# Substitutions in an antibody Fv modelled against a Chloroflexota cupin

A glutamine projecting from a surface loop marks the site considered here, on a cupin from Chloroflexota. The binder is an antibody Fv. All structures and binding outcomes below come from prediction, and none has been measured.

Target sequence: MPAEAVHTRHQPGTSRPTDDALETLIRAEGVEPHWWSNTGGDRYQLHQHSYHKVLYCAAGSVTFQLPGSGEQILLRPGDRLDLPPGIGHTAFVGRDGVRCVEGWVP

Starting Fv: VH: QVQLQQSGAELVRPGTSVKVSCKASGYTFTDDTIQWIKQRPGQGLEWIGVIYPGNDLTDYNANFKGKATLTADKSSSIVYMQLSSLTSDDSAVYFCARPKSENTLYLAYWGQGTTLTVSS VL: DVVMTQTPLSLPVSLGDQASISCSSSQSLELYEDVTALHWYLQKPGQSPKLLIYKVSNRDSGVPDRFSGSGSGTYFTLKISRVEAEDLGVYFCSQDLQVQRTFGGGTKLEIK

Predicted structure:
């Protein structure tokens, strides 16, 4: 089901899913995983997508910033973010970079 | 090479509207935001807003909501800023600007500026 | 909104002098894990602003090494070790913690 609101789920304790586990979680949404990474200090310009983005942080950190609500959402390894279609966002990458996997749910 | 070429100076009457253009070249127009900055004579810089031409997503400084409207024409790679209900407070130089790269927000590419004079 | 305050507003110098410009912010400009959203621009007379220094201390391409930036948190400094004629103009600090950016009021570097 596509998300109707921005939702974040943090990984409890020190647990960190493997890459295979994260891909399985993305495929459970009915879509294929897409991996990406960025260098520490990278900033993503304001944009939005026409799809529901399901995102897991696998390594490092990234913080999403939502100008519509003013929210800032830190993702660390194992954390999940759901961005509904049309939600404007920017982001910044922690000093050690980030590696993430995402799915694009129609 | 990235270039932002702005439309020429405008002399207009109070209460009217004006549309300023910013033509982008040297990069994929839909990959980067275009931002607009106001500079009144002898004064500092004030951020007006931003447009993402990929799907026309905009965000505005609260001080410019209802004053400024940003639009993009993907076929010509032009961003427009319309200023409405003009007053003398709108007399300024207006710049369009773009971040250095997709992975930065600091503004490395600036248009040459468009001077707007609102006079009765 | 994040208020940026620059001092001094005017900085008269002789060529060859060292110059120092301060910028403070109403809140910390530190993003998570030491990413800092503070940049400097130079606007020469009759020109548009140009990026000078990004993320506190990184010089943009072509910026001479006589320019250096430092600072953290809410207080930042731009220094010019030996002012040259081409350095004259108005310097602005700027923050971009989020979508809306704000600028300091500017510091005019000018000949005594």
């Amino acid at each position: 089901m596509p998300a109707e609101a921005v939702h974040t789920r943090h990984q409890p304790g020190t647990s960190r899913p493997t890459d295979d586990a994260l891909e399985t979680l993305i495929r459970a949404e009915g879509v294929e995983p897409h991996w990406w990474s960025n260098t520490g200090g990278d900033r993503y310009q304001l944009h939005q997508h026409s799809y529901h983005k399901v995102l897991y942080c696998a390594a490092g950190s990234v913080t999403f910033q939502l100008p519509g609500s003013g929210e800032q959402i830190l993702l660390r390894p194992g954390d999940r973010l759901d961005l509904p279609p049309g939600i404007g966002h920017t982001a910044f990458v922690g000093r050690d970079g980030v590696r993430c996997v995402e799915g694009w749910v129609p | 090479q990235v270039q932002l070429q702005q439309s020429g100076a405008e002399l207009v009457r109070p209460g009217t509207s004006v549309k300023v253009s910013c033509k982008a070249s040297g990069y994929t127009f839909t990959d980067d935001t275009i931002q607009w900055i106001k500079q009144r004579p002898g004064q500092g810089l004030e951020w007006i807003g931003v447009i993402y031409p990929g799907n026309d997503l905009t965000d505005y400084n609260a001080n410019f909501k209802g004053k400024a409207t940003l639009t993009a024409d993907k076929s010509s790679s032009i961003v427009y800023m319309q200023l409405s209900s003009l007053t003398s407070d709108d007399s300024a130089v207006y710049f369009c600007a773009r971040p250095k790269s997709e992975n930065t927000l600091y503004l490395a590419y600036w248009g040459q500026g468009t001077t707007l004079t609102v006079s009765s | 909104d994040v208020v940026m305050t620059q001092t001094p507003l005017s900085l008269p110098v002789s060529l060859g002098d060292q110059a120092s410009i301060s910028c403070s912010s109403s809140q910390s400009l530190e993003l998570y894990e030491d990413v800092t959203a503070l940049h400097w621009y130079l606007q020469k007379p009759g020109q548009s602003p140009k990026l000078l220094i990004y993320k506190v201390s990184n010089r943009d391409s072509g910026v001479p090494d006589r320019f250096s930036g430092s600072g953290s948190g809410t207080y930042f400094t731009l220094k010019i070790s030996r002012v040259e004629a081409e350095d004259l103009g108005v310097y602005f600090c700027s923050q971009d913690l989020q979508v809306q950016r704000t600028f300091g009021g500017g510091t005019k570097l000018e000949i005594k």

Numbering runs sequentially along each chain rather than following an antibody scheme. Fv residues are labelled heavy or light, and unlabelled residues belong to the target. Initially, the heavy chain surrounds that glutamine, Gln45, and follows its loop to Gln48, while the light chain meets Arg43, Pro67, Phe92 and Arg95. Each candidate is compared with the parent, the best design up to that point.

## Heavy P99L

Heavy Pro99, in CDR-H3, rests against Gln45. With leucine in its place, predicted affinity is much lower, and the parent is kept. No reliable pose emerges, but losing the proline ring may loosen the loop, or leucine may crowd the glutamine.

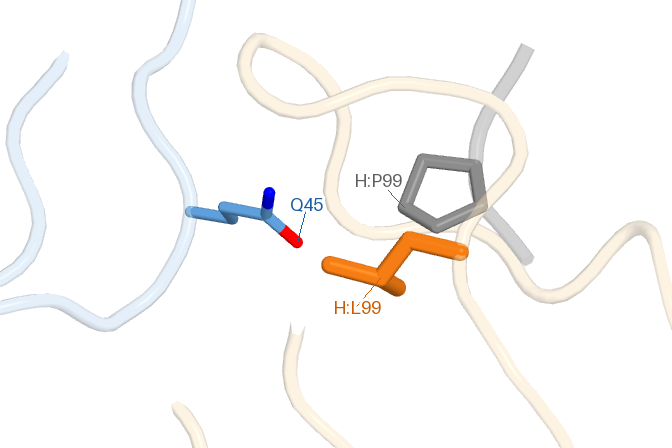
Heavy P99L beside Gln45, with the old side chain gray, the new one orange and target residues blue. These views use one predicted model apiece and draw its polar contacts as dashes; only those that persist from model to model count as bonds in the text.

## Heavy L57T

In CDR-H2, heavy Leu57 lies along Leu46, His47 and Gln48. Threonine is expected to reduce affinity, so leucine stays. The complex cannot be placed with confidence; a hydroxyl may be poorly suited to a position that makes packing contacts.

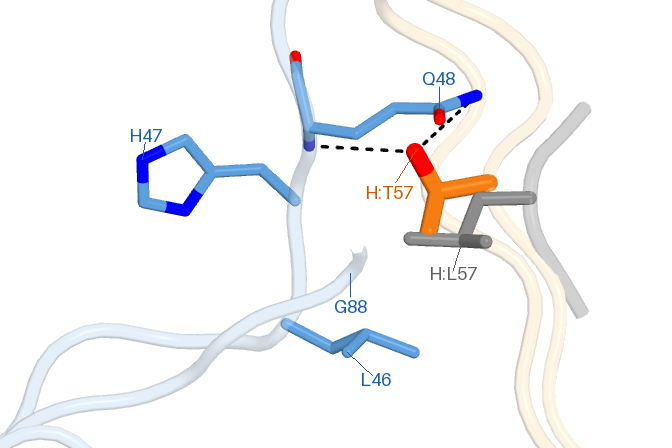
Heavy L57T with Leu46, His47, Gln48 and Gly88.

## Light V99F

Light Val99 of CDR-L3 touches Pro67. Computed binding drops sharply with phenylalanine, which is discarded. The pose is uncertain, though the ring may be too bulky for the space beside the proline.

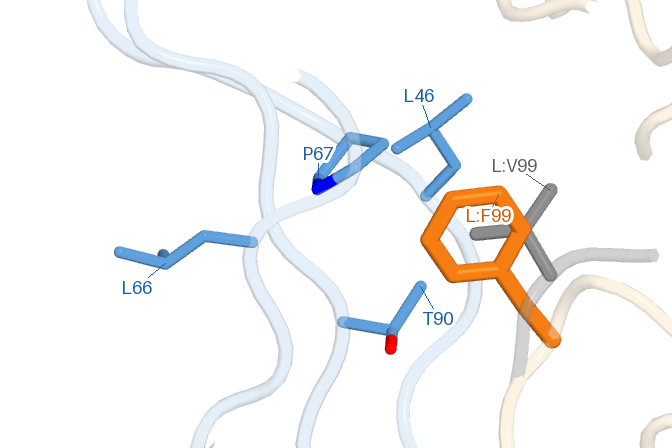
Light V99F near Leu46, Leu66, Pro67 and Thr90.

## Light V35L

Light Val35, in CDR-L1, sits against Gly41 and Gly94. The modelled interaction gets stronger with leucine, and this candidate becomes the parent.

Leucine keeps the Gly41 contact and trades Gly94 for Phe92. Light Tyr32 leaves Leu74, packs against Val93 and gains hydrogen bonds to the Gly41 and Val93 backbones. Light Glu33 loses its hydrogen bond to Ser61 but also escapes the like charge of the target's Asp96. Longer nonpolar reach and a better-seated loop probably both contribute.

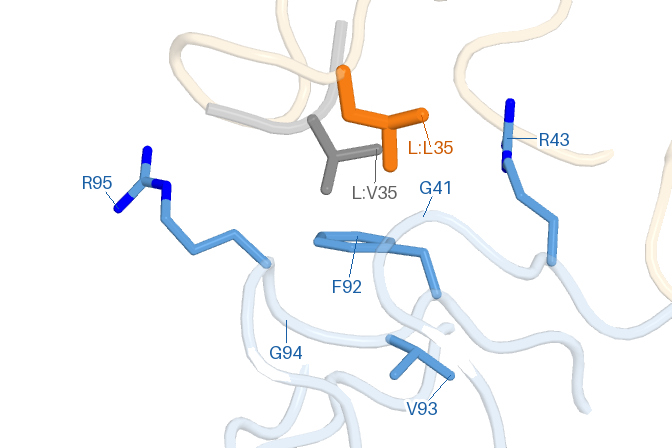
Light V35L among Gly41, Arg43, Phe92, Val93, Gly94 and Arg95.

## Light D96F

Light Asp96 in CDR-L3 holds Arg43 through a salt bridge and a backbone hydrogen bond. Phenylalanine is expected to reduce affinity greatly and is not adopted. No dependable pose results, but the substitution necessarily removes the arginine's charge partner, a likely cause.

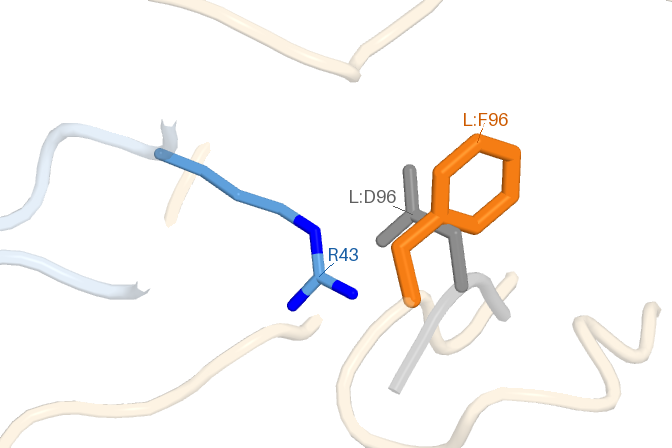
Light D96F next to Arg43.

## Light L35D

Light Leu35, which contacts Gly41 and Phe92, is changed to aspartate. Predicted affinity is far lower, leaving the parent in place. The model settles on no clear arrangement. Pressing a carboxylate against an aromatic face would plausibly cost hydration and give little back.

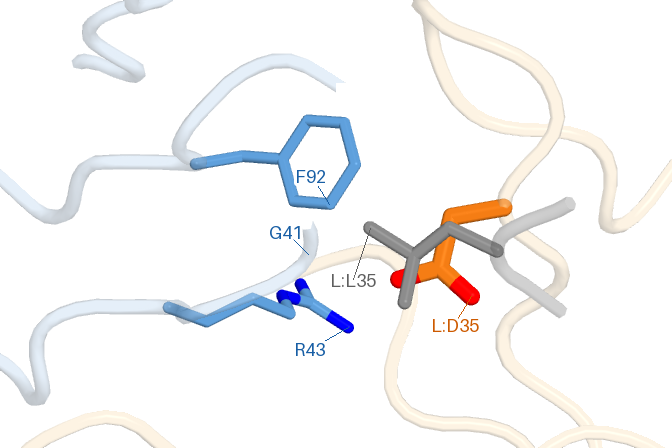
Light L35D with Gly41, Arg43 and Phe92.

## Heavy T33N

Heavy Thr33 of CDR-H1 packs against Gln45 and hydrogen-bonds to it through both backbone and side chain. With asparagine, computed binding goes down steeply, and threonine is retained. The pose is unresolved. Asparagine may miss the hydroxyl's geometry while offering too little packing surface to compensate.

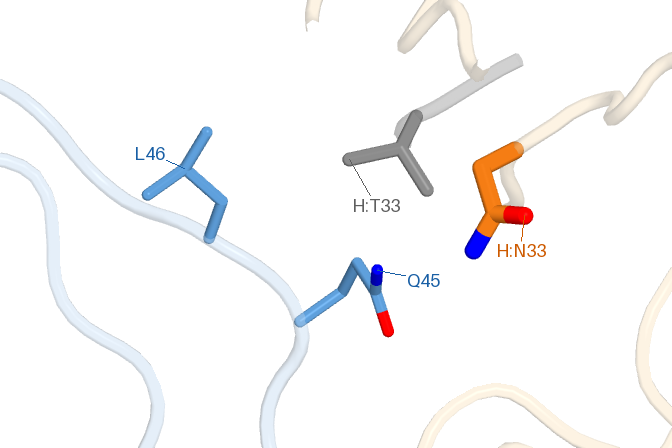
Heavy T33N beside Gln45 and Leu46.

## Light Y32K

Light Tyr32 covers the stretch from Phe92 to Arg95 and hydrogen-bonds to the backbones of Gly41, Val93 and Arg95. Lysine makes the modelled interaction much weaker and is dropped. Without a trustworthy pose, the likely explanation is loss of the ring and hydroxyl, together with a positive charge placed near Arg95.

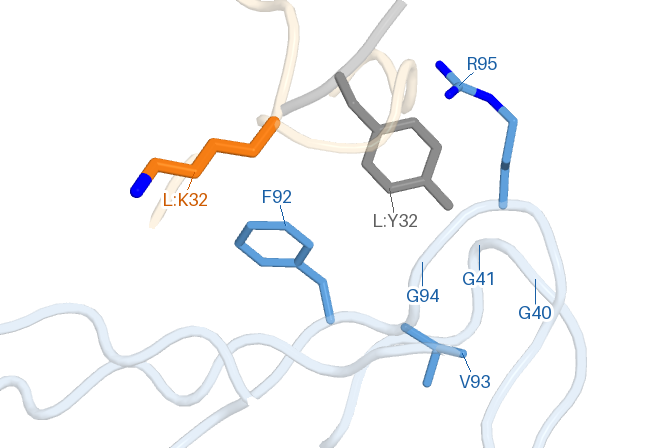
Light Y32K, laid onto the parent's pose, with Gly40, Gly41 and Phe92 through Arg95.

## Heavy N55D/N103F

Heavy Asn55 in CDR-H2 touches Gln48 and hydrogen-bonds to its backbone. Heavy Asn103 in CDR-H3 hydrogen-bonds to Asn38, contacts Asp42 and pairs backbone to backbone with Arg43. Together, the substitutions are expected to enhance affinity, and both are carried forward.

Heavy Asp55 keeps the earlier contacts and adds a hydrogen bond from its own backbone to Gln48. Heavy Phe103 gives up the Asn38 hydrogen bond but spreads over Asn38, Asp42 and Tyr44. It preserves its pairing with Arg43, while heavy Thr104 loses the equivalent bond. Either the broader packing or the firmer hold on Gln48 could explain the gain.

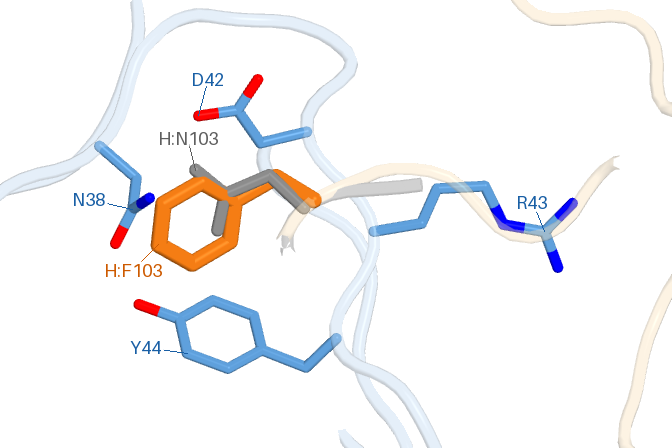
Heavy N103F against Asn38, Asp42, Arg43 and Tyr44.

## Heavy T33Y

Heavy Thr33, still hydrogen-bonded to Gln45, is replaced by tyrosine. Predicted affinity is essentially unchanged, so the parent stands.

Tyrosine forfeits the hydrogen bonds to Gln45, but packs against Gln45 and Leu46 and bonds to His47 and the Leu46 backbone. Heavy Asp59 reaches Leu46 and light Gln98 reaches Gln65. Meanwhile, heavy Tyr52 loses His47, and heavy Asp55 loses its hydrogen bonds to Gln48. Gains and losses appear to cancel.

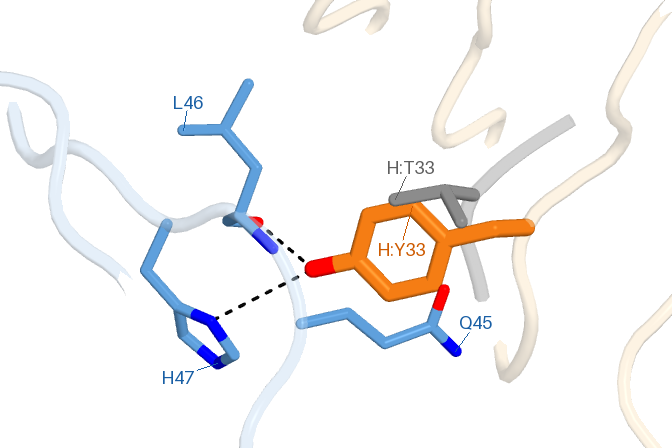
Heavy T33Y with Gln45, Leu46 and His47.

## Heavy L57V

Here valine replaces heavy Leu57, which lies against Leu46, His47 and Gln48. Computed binding goes up, making this the new parent.

Valine touches the same residues, and heavy Asp59 now meets Pro67. A shorter side chain may let CDR-H2 sit closer. Threonine has nearly the same shape yet lowered predicted affinity, albeit in an earlier parent, which suggests that the position should stay nonpolar.

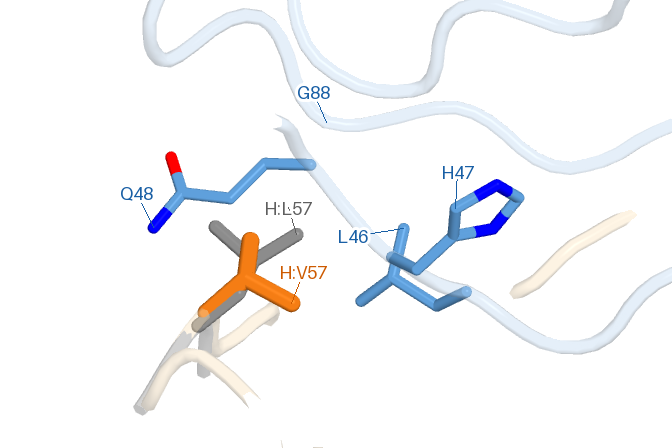
Heavy L57V with Leu46, His47, Gln48 and Gly88.

## Light L35V

Light Leu35, in contact with Gly41 and Phe92, reverts to the starting valine. The modelled interaction gets weaker, and leucine remains.

Valine reaches only Gly41. Light Tyr32 returns to Leu74, giving up its packing on Val93 and its hydrogen bonds to the Gly41 and Val93 backbones. Heavy Thr104 regains its bond to Arg43, apparently not enough to compensate. The reversal supports the idea that leucine both reaches Phe92 and helps position the tyrosine.

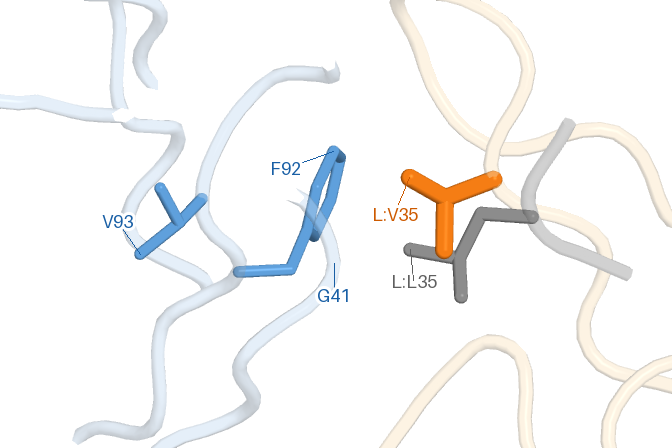
Light L35V near Gly41, Phe92 and Val93.

## Heavy T104S

Heavy Thr104 in CDR-H3 only grazes Arg43 and Gln45. Computed binding holds about level with serine, and the parent is kept. Serine restores a backbone pairing with Arg43, but neither that bond nor threonine's methyl group seems to matter much.

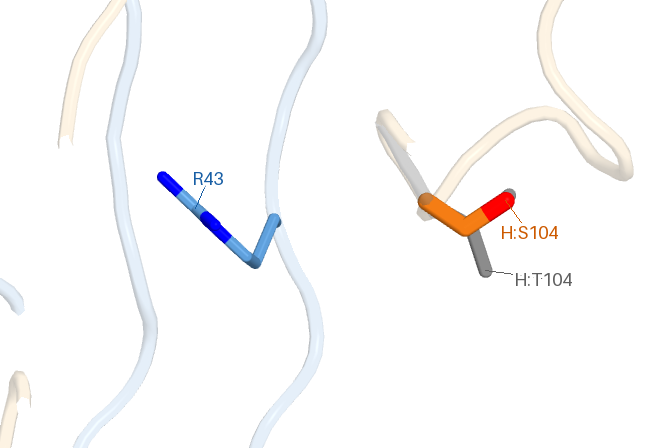
Heavy T104S beside Arg43.

## Heavy D55N/P99T

Heavy Asp55 contacts His47 and hydrogen-bonds to Gln48, while heavy Pro99 packs against Gln45. Predicted affinity is lower with asparagine and threonine at these positions, and neither is kept.

Heavy Asn55 loses His47 and the bond from its own backbone to Gln48. Heavy Thr99 exchanges packing for a hydrogen bond to Gln45. Heavy Glu102 also loses a backbone bond to Gln45, and heavy Asp59 leaves Pro67. A looser CDR-H3 would agree with the P99L result, but the two substitutions cannot be judged separately.

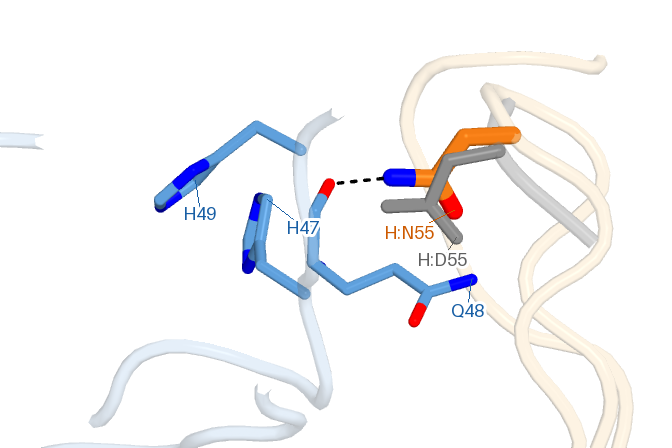
Heavy D55N with His47, Gln48 and His49.

## Heavy Y52N

Heavy Tyr52 of CDR-H2 leans on His47. Asparagine is expected to enhance affinity, and the substitution is adopted. The ring contact gives way to a hydrogen bond with the Leu46 backbone, suggesting that a small amide suits this exposed main chain better than an aromatic group does.

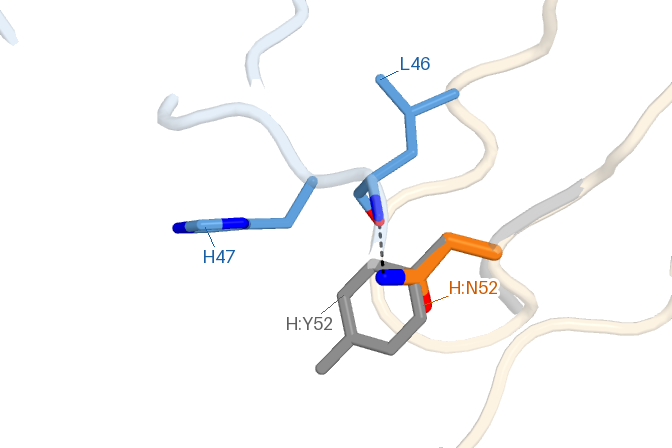
Heavy Y52N beside Leu46 and His47.

## The resulting Fv and what the site favors

The best design combines heavy Y52N/N55D/L57V/N103F with light V35L. Its predicted affinity is far higher than that of the starting Fv, and its interface is modelled with confidence.

Final Fv: VH: QVQLQQSGAELVRPGTSVKVSCKASGYTFTDDTIQWIKQRPGQGLEWIGVINPGDDVTDYNANFKGKATLTADKSSSIVYMQLSSLTSDDSAVYFCARPKSEFTLYLAYWGQGTTLTVSS VL: DVVMTQTPLSLPVSLGDQASISCSSSQSLELYEDLTALHWYLQKPGQSPKLLIYKVSNRDSGVPDRFSGSGSGTYFTLKISRVEAEDLGVYFCSQDLQVQRTFGGGTKLEIK

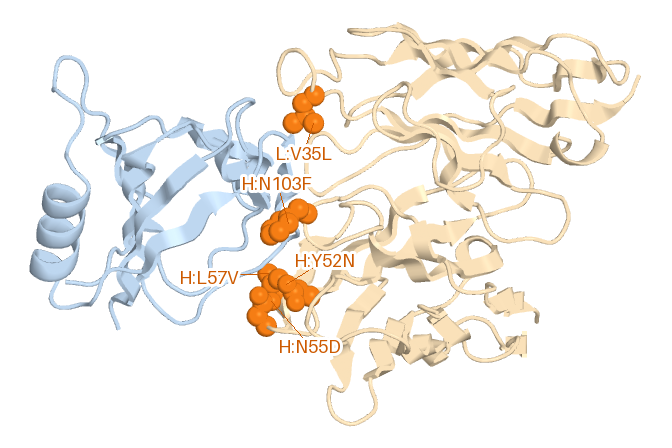
The final complex, with the target pale blue, the Fv pale orange and side chains that differ from the start as orange spheres.

Around Gln45, the predictions favor hydrogen bonds from heavy Asp32, Thr33 and the CDR-H3 backbone, with proline retained at heavy 99. Tyrosine is tolerated at heavy 33 but brings no gain. Along Leu46 to Gln48, they favor compact side chains: asparagine at heavy 52 to bond with the backbone, and nonpolar valine at heavy 57. Heavy Asp55 and Phe103 are supported only as a pair, while heavy 104 accepts threonine or serine.

In the light chain, the modelled interface relies on aspartate at 96 opposite Arg43, tyrosine at 32 across the Phe92 to Arg95 stretch, and leucine at 35 to reach Phe92. Light Asp34 pairs with Arg95, although that position is untested.

The predictions disfavor aromatic bulk at light 96 or 99, lysine at light 32, aspartate or the shorter valine at light 35, asparagine at heavy 33, threonine at heavy 57 and leucine at heavy 99.